This site on a single-stranded DNA-binding protein from winged insects (Pterygota) posed a mixed chemical problem: a largely hydrophobic strand surface lay beside a more polar helix and a serine-rich, acidic C-terminal tail. The structures and binding effects described here were all computed, and none was measured.

Target sequence: MEKTLNEVTLLGRVGGEPQKRGTEEHPVVIFSLATHTNYKYDTGEFVQRTDWHRICVFKPTLRDTVYTYLKKGQRVYVSGRLTYGEIKDEAGNPRTTTAIVADDVIFFQSDSS

Starting antibody Fv, numbered sequentially along each chain: VH: EVQLQQSGAELVRPGASVKLSCTGSGFRMKLKQTHWVKQRPEQGLEWIGRIFPRVNIIKYDPKFQGKATMTADTSSNTAYLQLSSLTSEDTAVYYCARSKDMVLAYWGQGTTLTVSS VL: DIVMTQSQKFMSTSVGDRVSVTCKASQNIKKYLAWYQQKPGQSPKALIYSASKRASGVPDRFTGSGSGTDFTLTISNVQSEDLAEYFCQQLYSDTHTFGAGTKLELK

Computed backbone of the complex, before any changes:
């Protein structure tokens, strides 16, 4: 097999409590992660943009650790791979979804409450 | 195989500075947290701090603020602990460790530092 | 700053006995607790993570229990090689403090 590369790294803040999803045979823990990008337009205007990333954790020990210990607002570093799926909207039209499947999640505690 | 190899024993005078090293093999130190731990004779383990080189996140225990400086050289896969203004209270064994699964899973062999006049 | 208290500095036991090493946190740390073994002249070795999960290669006679503030490392069927010092460590806050240690001595 020819080798390929699919790597994503993110450092950001957790948006909400982690959620258990999936089946008993294929359990997954999901959380959202915010990252920020600052733009300066030619006009001198400064704008901050926030991107929300869906993080999926399948690895058993990491999944358990994330579900047990991850807190809303916590700063984390995620390494993993980008994946794509398809869902249907309310009109039945196919819609591409994205997620990052985590290989590692590193927790950085903040003293902010 | 994950290993952490620390620099050799040091004998230094009070007031000097020293820089201890910890070289990783079997993993990329840039992508992992390295912790430093102090152990004085007849005292327990004291957590000094941690460094995550990929995004340069560093945290010190307040007791070591101003005493310890952690750095890393990712090209040589080596973490460093610099200790300044040495006193006899700095005489100890210093360990580096790598965390996994919310535990310090891999430890170096330790570096003995003796501060003596 | 979270203080981890191991109330007994020394404990004596015999081969085959059951011994429990205790660790108390100054505040609720949930299950963010690890246990380490340090034999004379050696580096610490991870035994337990997440309060109750055994690290790789750790015999099942070592069990961890507790959550919140009160934690216990239990060694059943103590062996002569279990002569060591045992440390707890909290990983709940940004400063990962250790307990002062408990030295297990065999008669």
């Amino acid at each position: 097999m020819e080798k390929t590369l699919n790597e994503v790294t993110l450092l950001g803040r957790v948006g909400g409590e982690p959620q258990k999803r999936g089946t008993e045979e294929h359990p997954v823990v999901i959380f959202s992660l915010a990252t920020h990008t600052n733009y300066k337009y030619d006009t001198g205007e400064f704008v901050q943009r926030t991107d929300w990333h869906r993080i999926c954790v399948f690895k058993p020990t990491l999944r358990d650790t994330v579900y047990t210990y991850l807190k809303k607002g916590q700063r984390v570093y995620v390494s993993g791979r980008l994946t794509y799926g398809e869902i249907k909207d309310e009109a039945g039209n196919p819609r591409t979804t994205t997620a990052i499947v985590a290989d590692d999640v590193i927790f950085f505690q903040s003293d902010s409450s | 195989e994950v290993q952490l190899q620390q620099s050799g024993a040091e004998l230094v005078r009070p007031g000097a500075s020293v820089k201890l090293s910890c070289t990783g093999s079997g993993f990329r130190m840039k992508l992992k947290q390295t912790h430093w731990v102090k152990q004085r004779p007849e005292q327990g383990l004291e957590w000094i701090g941690r460094i995550f080189p990929r995004v340069n996140i560093i945290k010190y225990d307040p007791k070591f603020q101003g005493k310890a400086t952690m750095t890393a050289d990712t090209s040589s896969n080596t973490a460093y602990l610099q200790l300044s203004s040495l006193t006899s209270e700095d005489t100890a064994v210093y360990y580096c460790a790598r965390s996994k699964d919310m535990v310090l899973a891999y430890w170096g062999q330790g570096t003995t530092l003796t501060v003596s006049s | 700053d979270i203080v981890m208290t191991q109330s007994q500095k020394f404990m004596s036991t015999s081969v085959g006995d059951r011994v429990s090493v205790t660790c108390k946190a100054s505040q609720n740390i949930k299950k963010y607790l690890a246990w380490y073994q340090q034999k004379p002249g050696q580096s610490p070795k991870a035994l337990i993570y997440s309060a109750s999960k055994r690290a790789s290669g750790v015999p099942d006679r070592f069990t961890g229990s507790g959550s919140g503030t009160d934690f216990t490392l239990t060694i059943s069927n103590v062996q002569s090689e279990d002569l060591a010092e045992y440390f707890c460590q909290q990983l709940y806050s940004d400063t990962h403090t250790f307990g002062a240690g408990t030295k297990l001595e065999l008669k």

At the outset, heavy Gln33, Phe52, Arg54, Val55 and Ile57 covered the target's Leu11, Tyr77, Ile106 and Phe108. Light Tyr32 and Ser50 met target Tyr69 on the helix, while light Tyr92 and Asp94 reached the tail at Gln109.

Mutating heavy Leu31 to Ile and light Asp94 to Arg left predicted binding about the same. Either heavy side chain only grazed target Tyr77 and Ile106. Light position 94 traded its Gln109 contacts for packing on target Ser110 and Asp111 and a salt bridge to the latter, perhaps an even exchange. The starting design remained the reference.

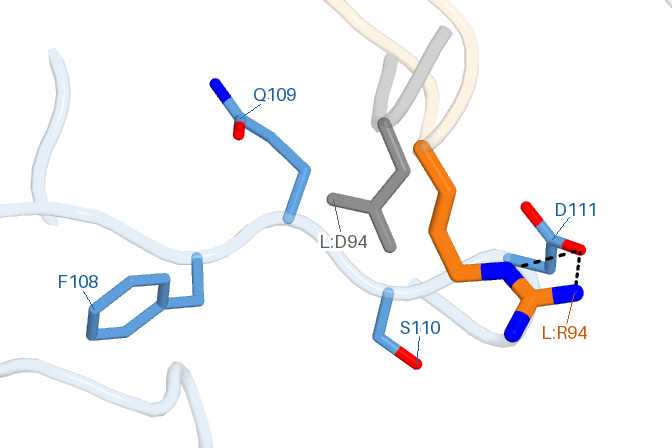
Light Asp94 (gray) to Arg (orange) is shown with target Phe108, Gln109, Ser110 and Asp111 (blue). Each close-up shows one of several predicted models, with close polar atoms joined by dashes; the discussion ignores those that don't recur across predictions.

A design combining heavy Gln33 to Phe, Arg50 to Leu, Phe52 to Leu and Ile57 to Arg was a far poorer predicted binder. The original residues had covered much of the hydrophobic patch and hydrogen-bonded to the backbone of target Phe107. The variant could not be placed reliably, so no contacts explained the loss.

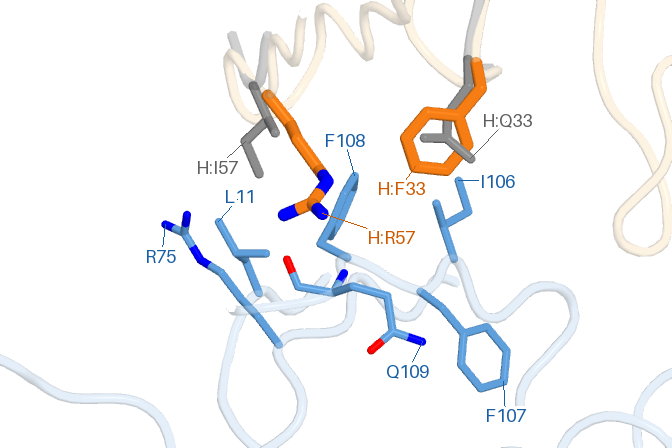
Heavy Gln33 to Phe and Ile57 to Arg are overlaid on the earlier pose, near target Leu11, Ile106 and Phe108.

With heavy Gln33 to Leu and light Leu91 to Met, the Fv was predicted to bind better and became the reference. Heavy Leu33 rested against target Ile106 as glutamine had, plausibly offering a better match to that nonpolar side chain. Light position 91 made no lasting target contact in either form, but the two mutations were not tested separately.

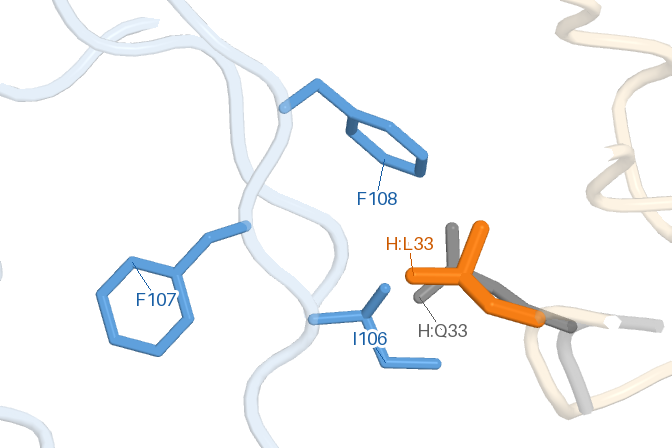
Heavy Gln33 to Leu appears beside target Ile106, Phe107 and Phe108.

Heavy Leu31 to Arg, together with light Lys31 to Arg, Ala51 to Ile and Ser93 to Gly, gave a better predicted binder, and all four were carried forward. Both arginines firmed up marginal contacts: the heavy one lay against target Tyr77, while the light one met Thr68 and made a backbone hydrogen bond to Tyr69. Light position 51 still lacked steady contact, and 93 only brushed the tail. No single mutation could be credited.

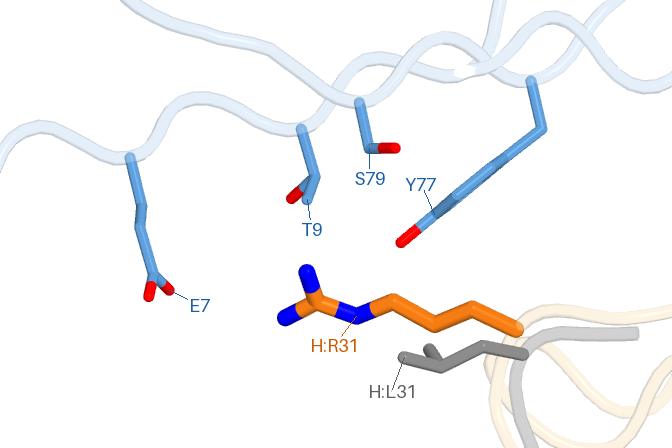
Heavy Leu31 to Arg is drawn with target Glu7, Thr9, Tyr77 and Ser79.

Light Tyr92 to Lys, in CDR-L3, was predicted to bind better and set the new reference. Tyrosine had touched target Ser112 and made a backbone hydrogen bond to Ser110. Lysine instead packed against Asp111, paired with it backbone to backbone, and hydrogen-bonded to the main chain of Asp111 and Ser113. Light Lys30 and Tyr32 also gained hydrogen bonds to the tail, although Tyr32 lost its bond to target Tyr69. A flexible, positively charged donor probably suited the tail's carbonyls and negative charge.

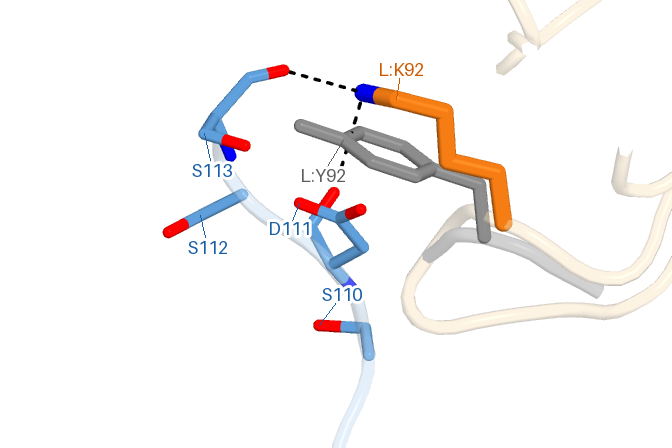
Light Tyr92 to Lys is shown along target Ser110 through Ser113.

Changing light Arg31 to Gly in CDR-L1 produced a much poorer predicted binder. The backbone hydrogen bond to target Tyr69 survived, but packing on Thr68 disappeared, as did the salt bridge from light Lys53 to target Asp64. Glycine may have both uncovered the helix and loosened the loop.

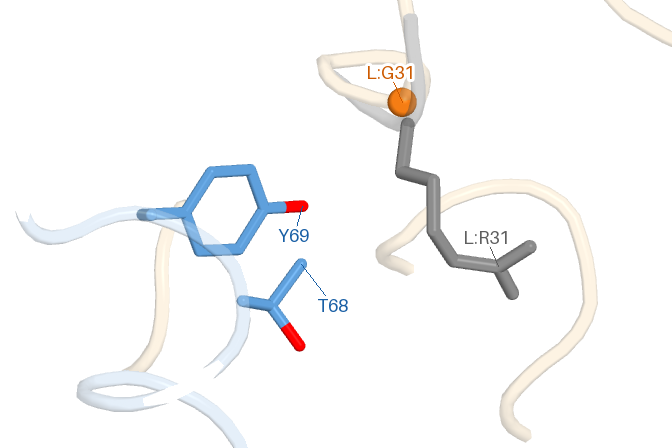
Light Arg31 to Gly appears with target Thr68 and Tyr69.

The design carrying heavy Arg50 to Thr, Phe52 to Tyr and Asp101 to Glu, plus light Asp94 to Tyr, was predicted to bind far worse. In the reference, heavy Phe52 lay on the hydrophobic patch, and the other three hydrogen-bonded to target Phe108, Thr65 and Ser110, respectively. Without a trustworthy pose, the fate of those contacts was unknown.

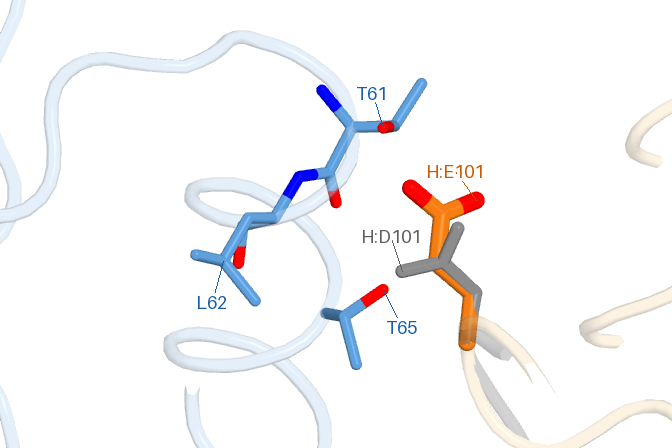
Heavy Asp101 to Glu is overlaid on the earlier pose, near target Thr61, Leu62 and Thr65.

Light Tyr32 to Ser made the Fv a far poorer predicted binder. Serine still touched target Tyr69 but lost the packing and hydrogen bond with Asp111. Light Lys30 also lost tail contacts, and heavy Met102 left target Phe107, suggesting that the tyrosine organized its neighbours while bridging helix and tail.

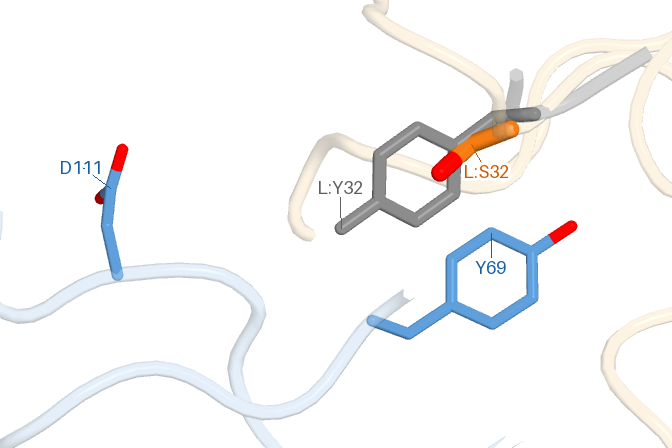
Light Tyr32 to Ser is drawn with target Tyr69 and Asp111.

On its own, heavy Phe52 to Tyr in CDR-H2 was predicted to bind much worse. Both rings sat against target Tyr77, Ile106 and Phe108, so the contacts did not explain the result. One possibility was the cost of burying a hydroxyl without a hydrogen-bond partner.

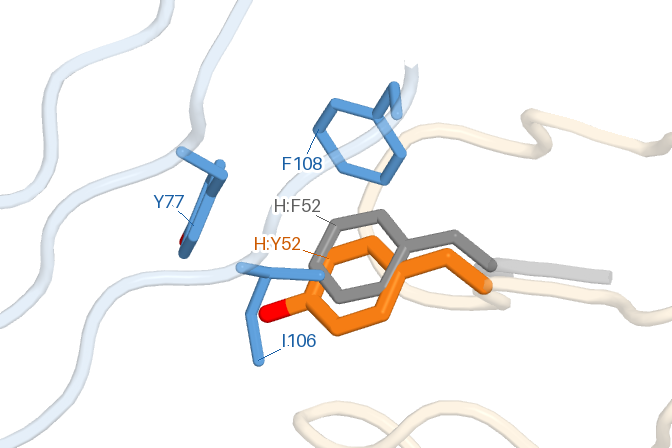
Heavy Phe52 to Tyr is shown among target Tyr77, Ile106 and Phe108.

Pairing heavy Phe52 to Ser with light Ser50 to Pro yielded a far poorer predicted binder. The small serine kept only Phe108 of the ring's three target partners, and proline replaced a hydrogen bond to target Tyr69 with packing. The Fv shifted, taking heavy Val55 and Ile57 off target Leu11, and new contacts with Tyr77 and Phe108 apparently failed to compensate.

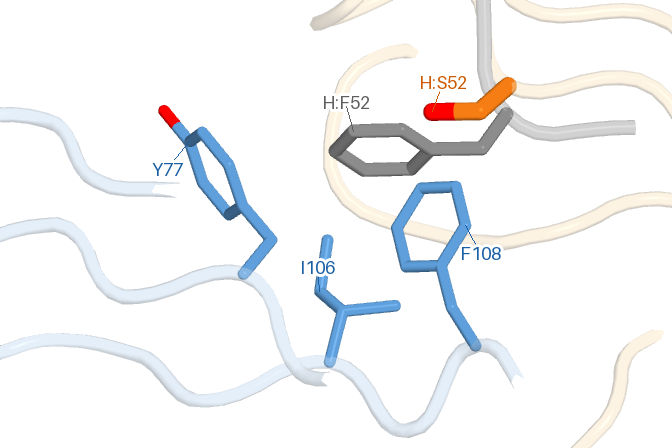
Heavy Phe52 to Ser appears with target Tyr77, Ile106 and Phe108.

When heavy Arg31 to Leu and Asp101 to Asn were joined by light Arg31 to Lys and Lys92 to Phe, the design was predicted to bind far worse. Heavy position 31 stayed peripheral, and Asn101 kept the hydrogen bond to target Thr65. Light Lys31 held target Thr68 but lost the Tyr69 bond, while light Phe92 gave up the tail and merely grazed target Lys71. Losing that tail network was a likely contributor, though it was not isolated.

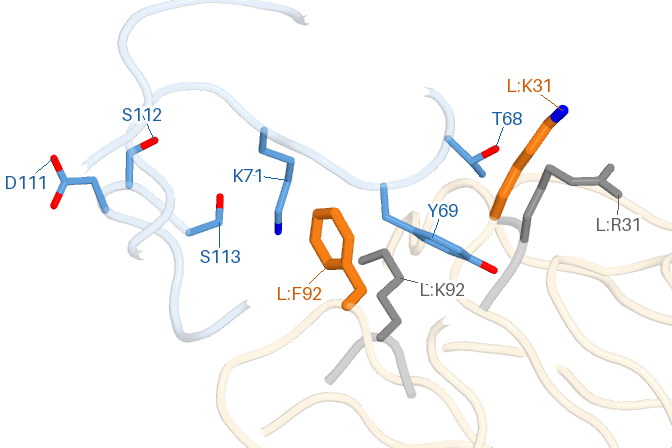
Light Lys92 to Phe and Arg31 to Lys are shown with target Thr68, Tyr69, Lys71 and Asp111 through Ser113.

Heavy Arg31 to Ser was predicted to bind about as well as the reference, which was retained. By this stage the arginine only skimmed the strand surface, whereas serine packed against target Tyr77. This CDR-H1 position seemed to need neither length nor charge.

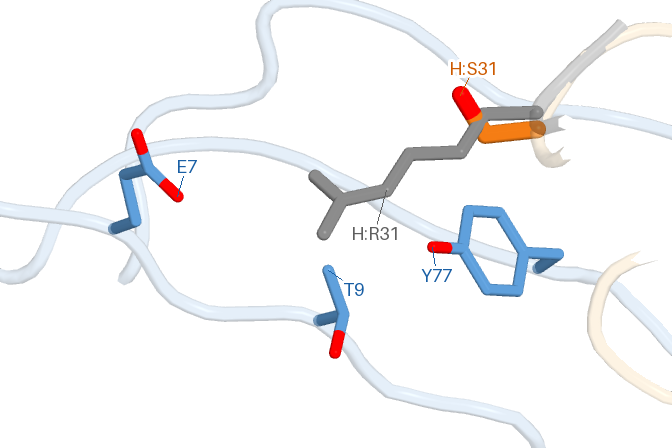
Heavy Arg31 to Ser is drawn near target Glu7, Thr9 and Tyr77.

With light Tyr32 to Asp, the Fv was predicted to bind far worse. Like serine at this position, aspartate kept target Tyr69 but lost Asp111, and light Lys30 lost its salt bridge to that residue. Charge repulsion may have contributed, but the serine result suggested that removing the tyrosine was enough.

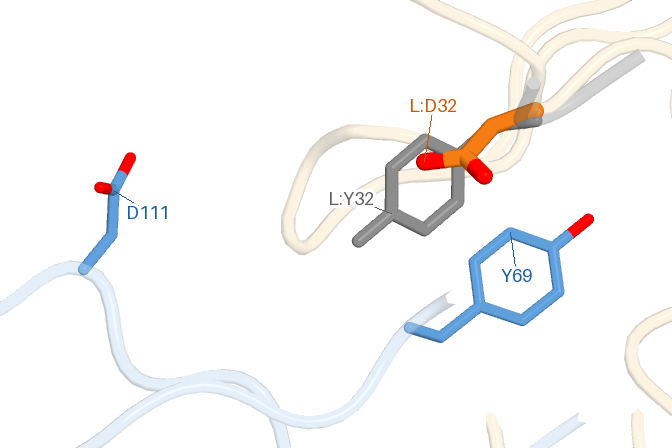
Light Tyr32 to Asp appears beside target Tyr69 and Asp111.

Heavy Leu33 to Arg plus Phe52 to Leu gave a much poorer predicted binder. Arginine exchanged packing on target Ile106 and Phe108 for a hydrogen bond to the Phe107 backbone, while leucine reached only Tyr77 and Ile106. Both positions thus let go of Phe108, a loss the new polar contacts probably could not repay.

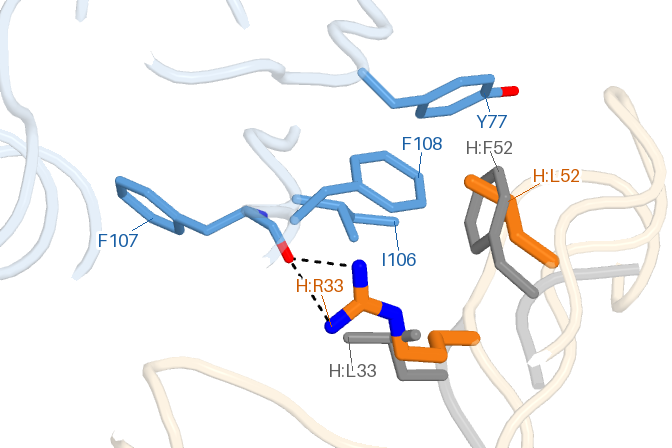
Heavy Phe52 to Leu and Leu33 to Arg are shown with target Tyr77 and Ile106 through Phe108.

A design with heavy Arg50 to Lys and light Tyr32 to Trp, Tyr49 to Asn and Ser50 to Met was predicted to bind much worse. Heavy Lys50 preserved the bond to the target's Phe108 backbone. Light Trp32, however, left target Tyr69 and Asp111 for Lys71, Gln74 and Ser110. Light Met50 and the framework Asn49 packed against Tyr69, but hydrogen bonds to it and to target Thr65 were gone. Added packing apparently did not replace these specific interactions.

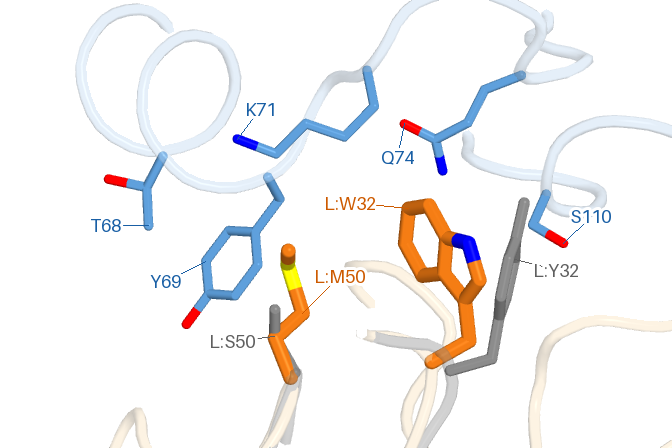
Light Tyr32 to Trp and Ser50 to Met appear near target Tyr69, Lys71, Gln74 and Ser110, with the old binder overlaid on the new pose.

Combining heavy Arg50 to Ile with light Tyr32 to Phe made a far poorer predicted binder. Isoleucine lost the hydrogen bond to target Phe108, phenylalanine kept Tyr69 but not Asp111, and the pose moved. This fitted a role for the tyrosine hydroxyl, although either mutation could have been responsible.

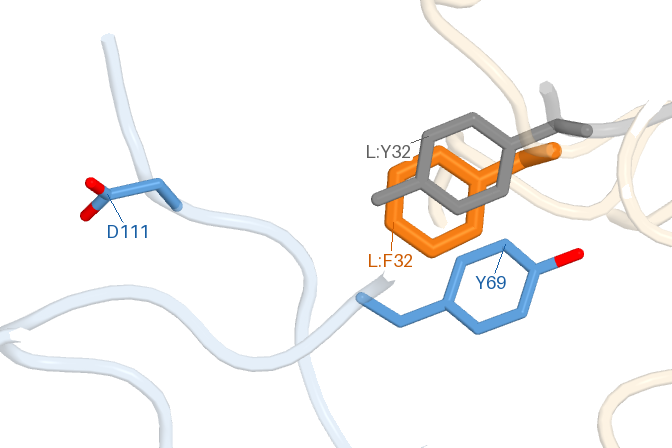
Light Tyr32 to Phe is drawn with target Tyr69 and Asp111.

The best design overall carried heavy Leu31 to Arg and Gln33 to Leu, with light Lys31 to Arg, Ala51 to Ile, Leu91 to Met, Tyr92 to Lys and Ser93 to Gly. It was predicted to bind far better than the start, with a confidently modelled interface.

Its sequence: VH: EVQLQQSGAELVRPGASVKLSCTGSGFRMKRKLTHWVKQRPEQGLEWIGRIFPRVNIIKYDPKFQGKATMTADTSSNTAYLQLSSLTSEDTAVYYCARSKDMVLAYWGQGTTLTVSS VL: DIVMTQSQKFMSTSVGDRVSVTCKASQNIKRYLAWYQQKPGQSPKALIYSISKRASGVPDRFTGSGSGTDFTLTISNVQSEDLAEYFCQQMKGDTHTFGAGTKLELK

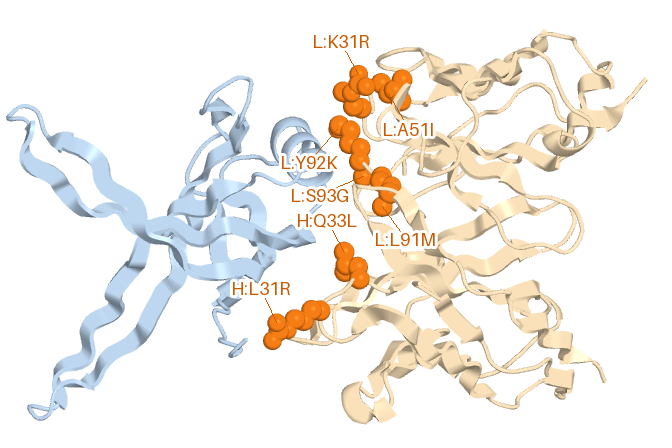
The whole complex shows the target in pale blue and the binder in pale orange, with side chains changed from the start as orange spheres.

On the target's Leu11, Tyr77, Ile106 and Phe108, the predictions favored a nonpolar cover centred on heavy Phe52 and flanked by heavy Leu33, Val55 and Ile57. At the tail they favored positive charge and hydrogen-bond donors, with light Lys92 and Lys30 engaging target Asp111 and Ser113, and light Tyr32 spanning target Tyr69 and Asp111. The helix was held by the long side chain of light Arg31 and by hydrogen bonds from light Ser50 and heavy Asp101. The bond from heavy Arg50 to the target backbone, and salt bridges from heavy Lys32 to target Asp104 and light Lys53 to target Asp64, added polar support, though none was tested alone. Heavy position 31 tolerated change. The predictions argued most directly against a hydroxyl on heavy Phe52, a small or acidic residue at light 32 and glycine at light 31, and, from combined mutations only, against shrinking heavy 52, putting a charge at heavy 33 or removing the donor at heavy 50.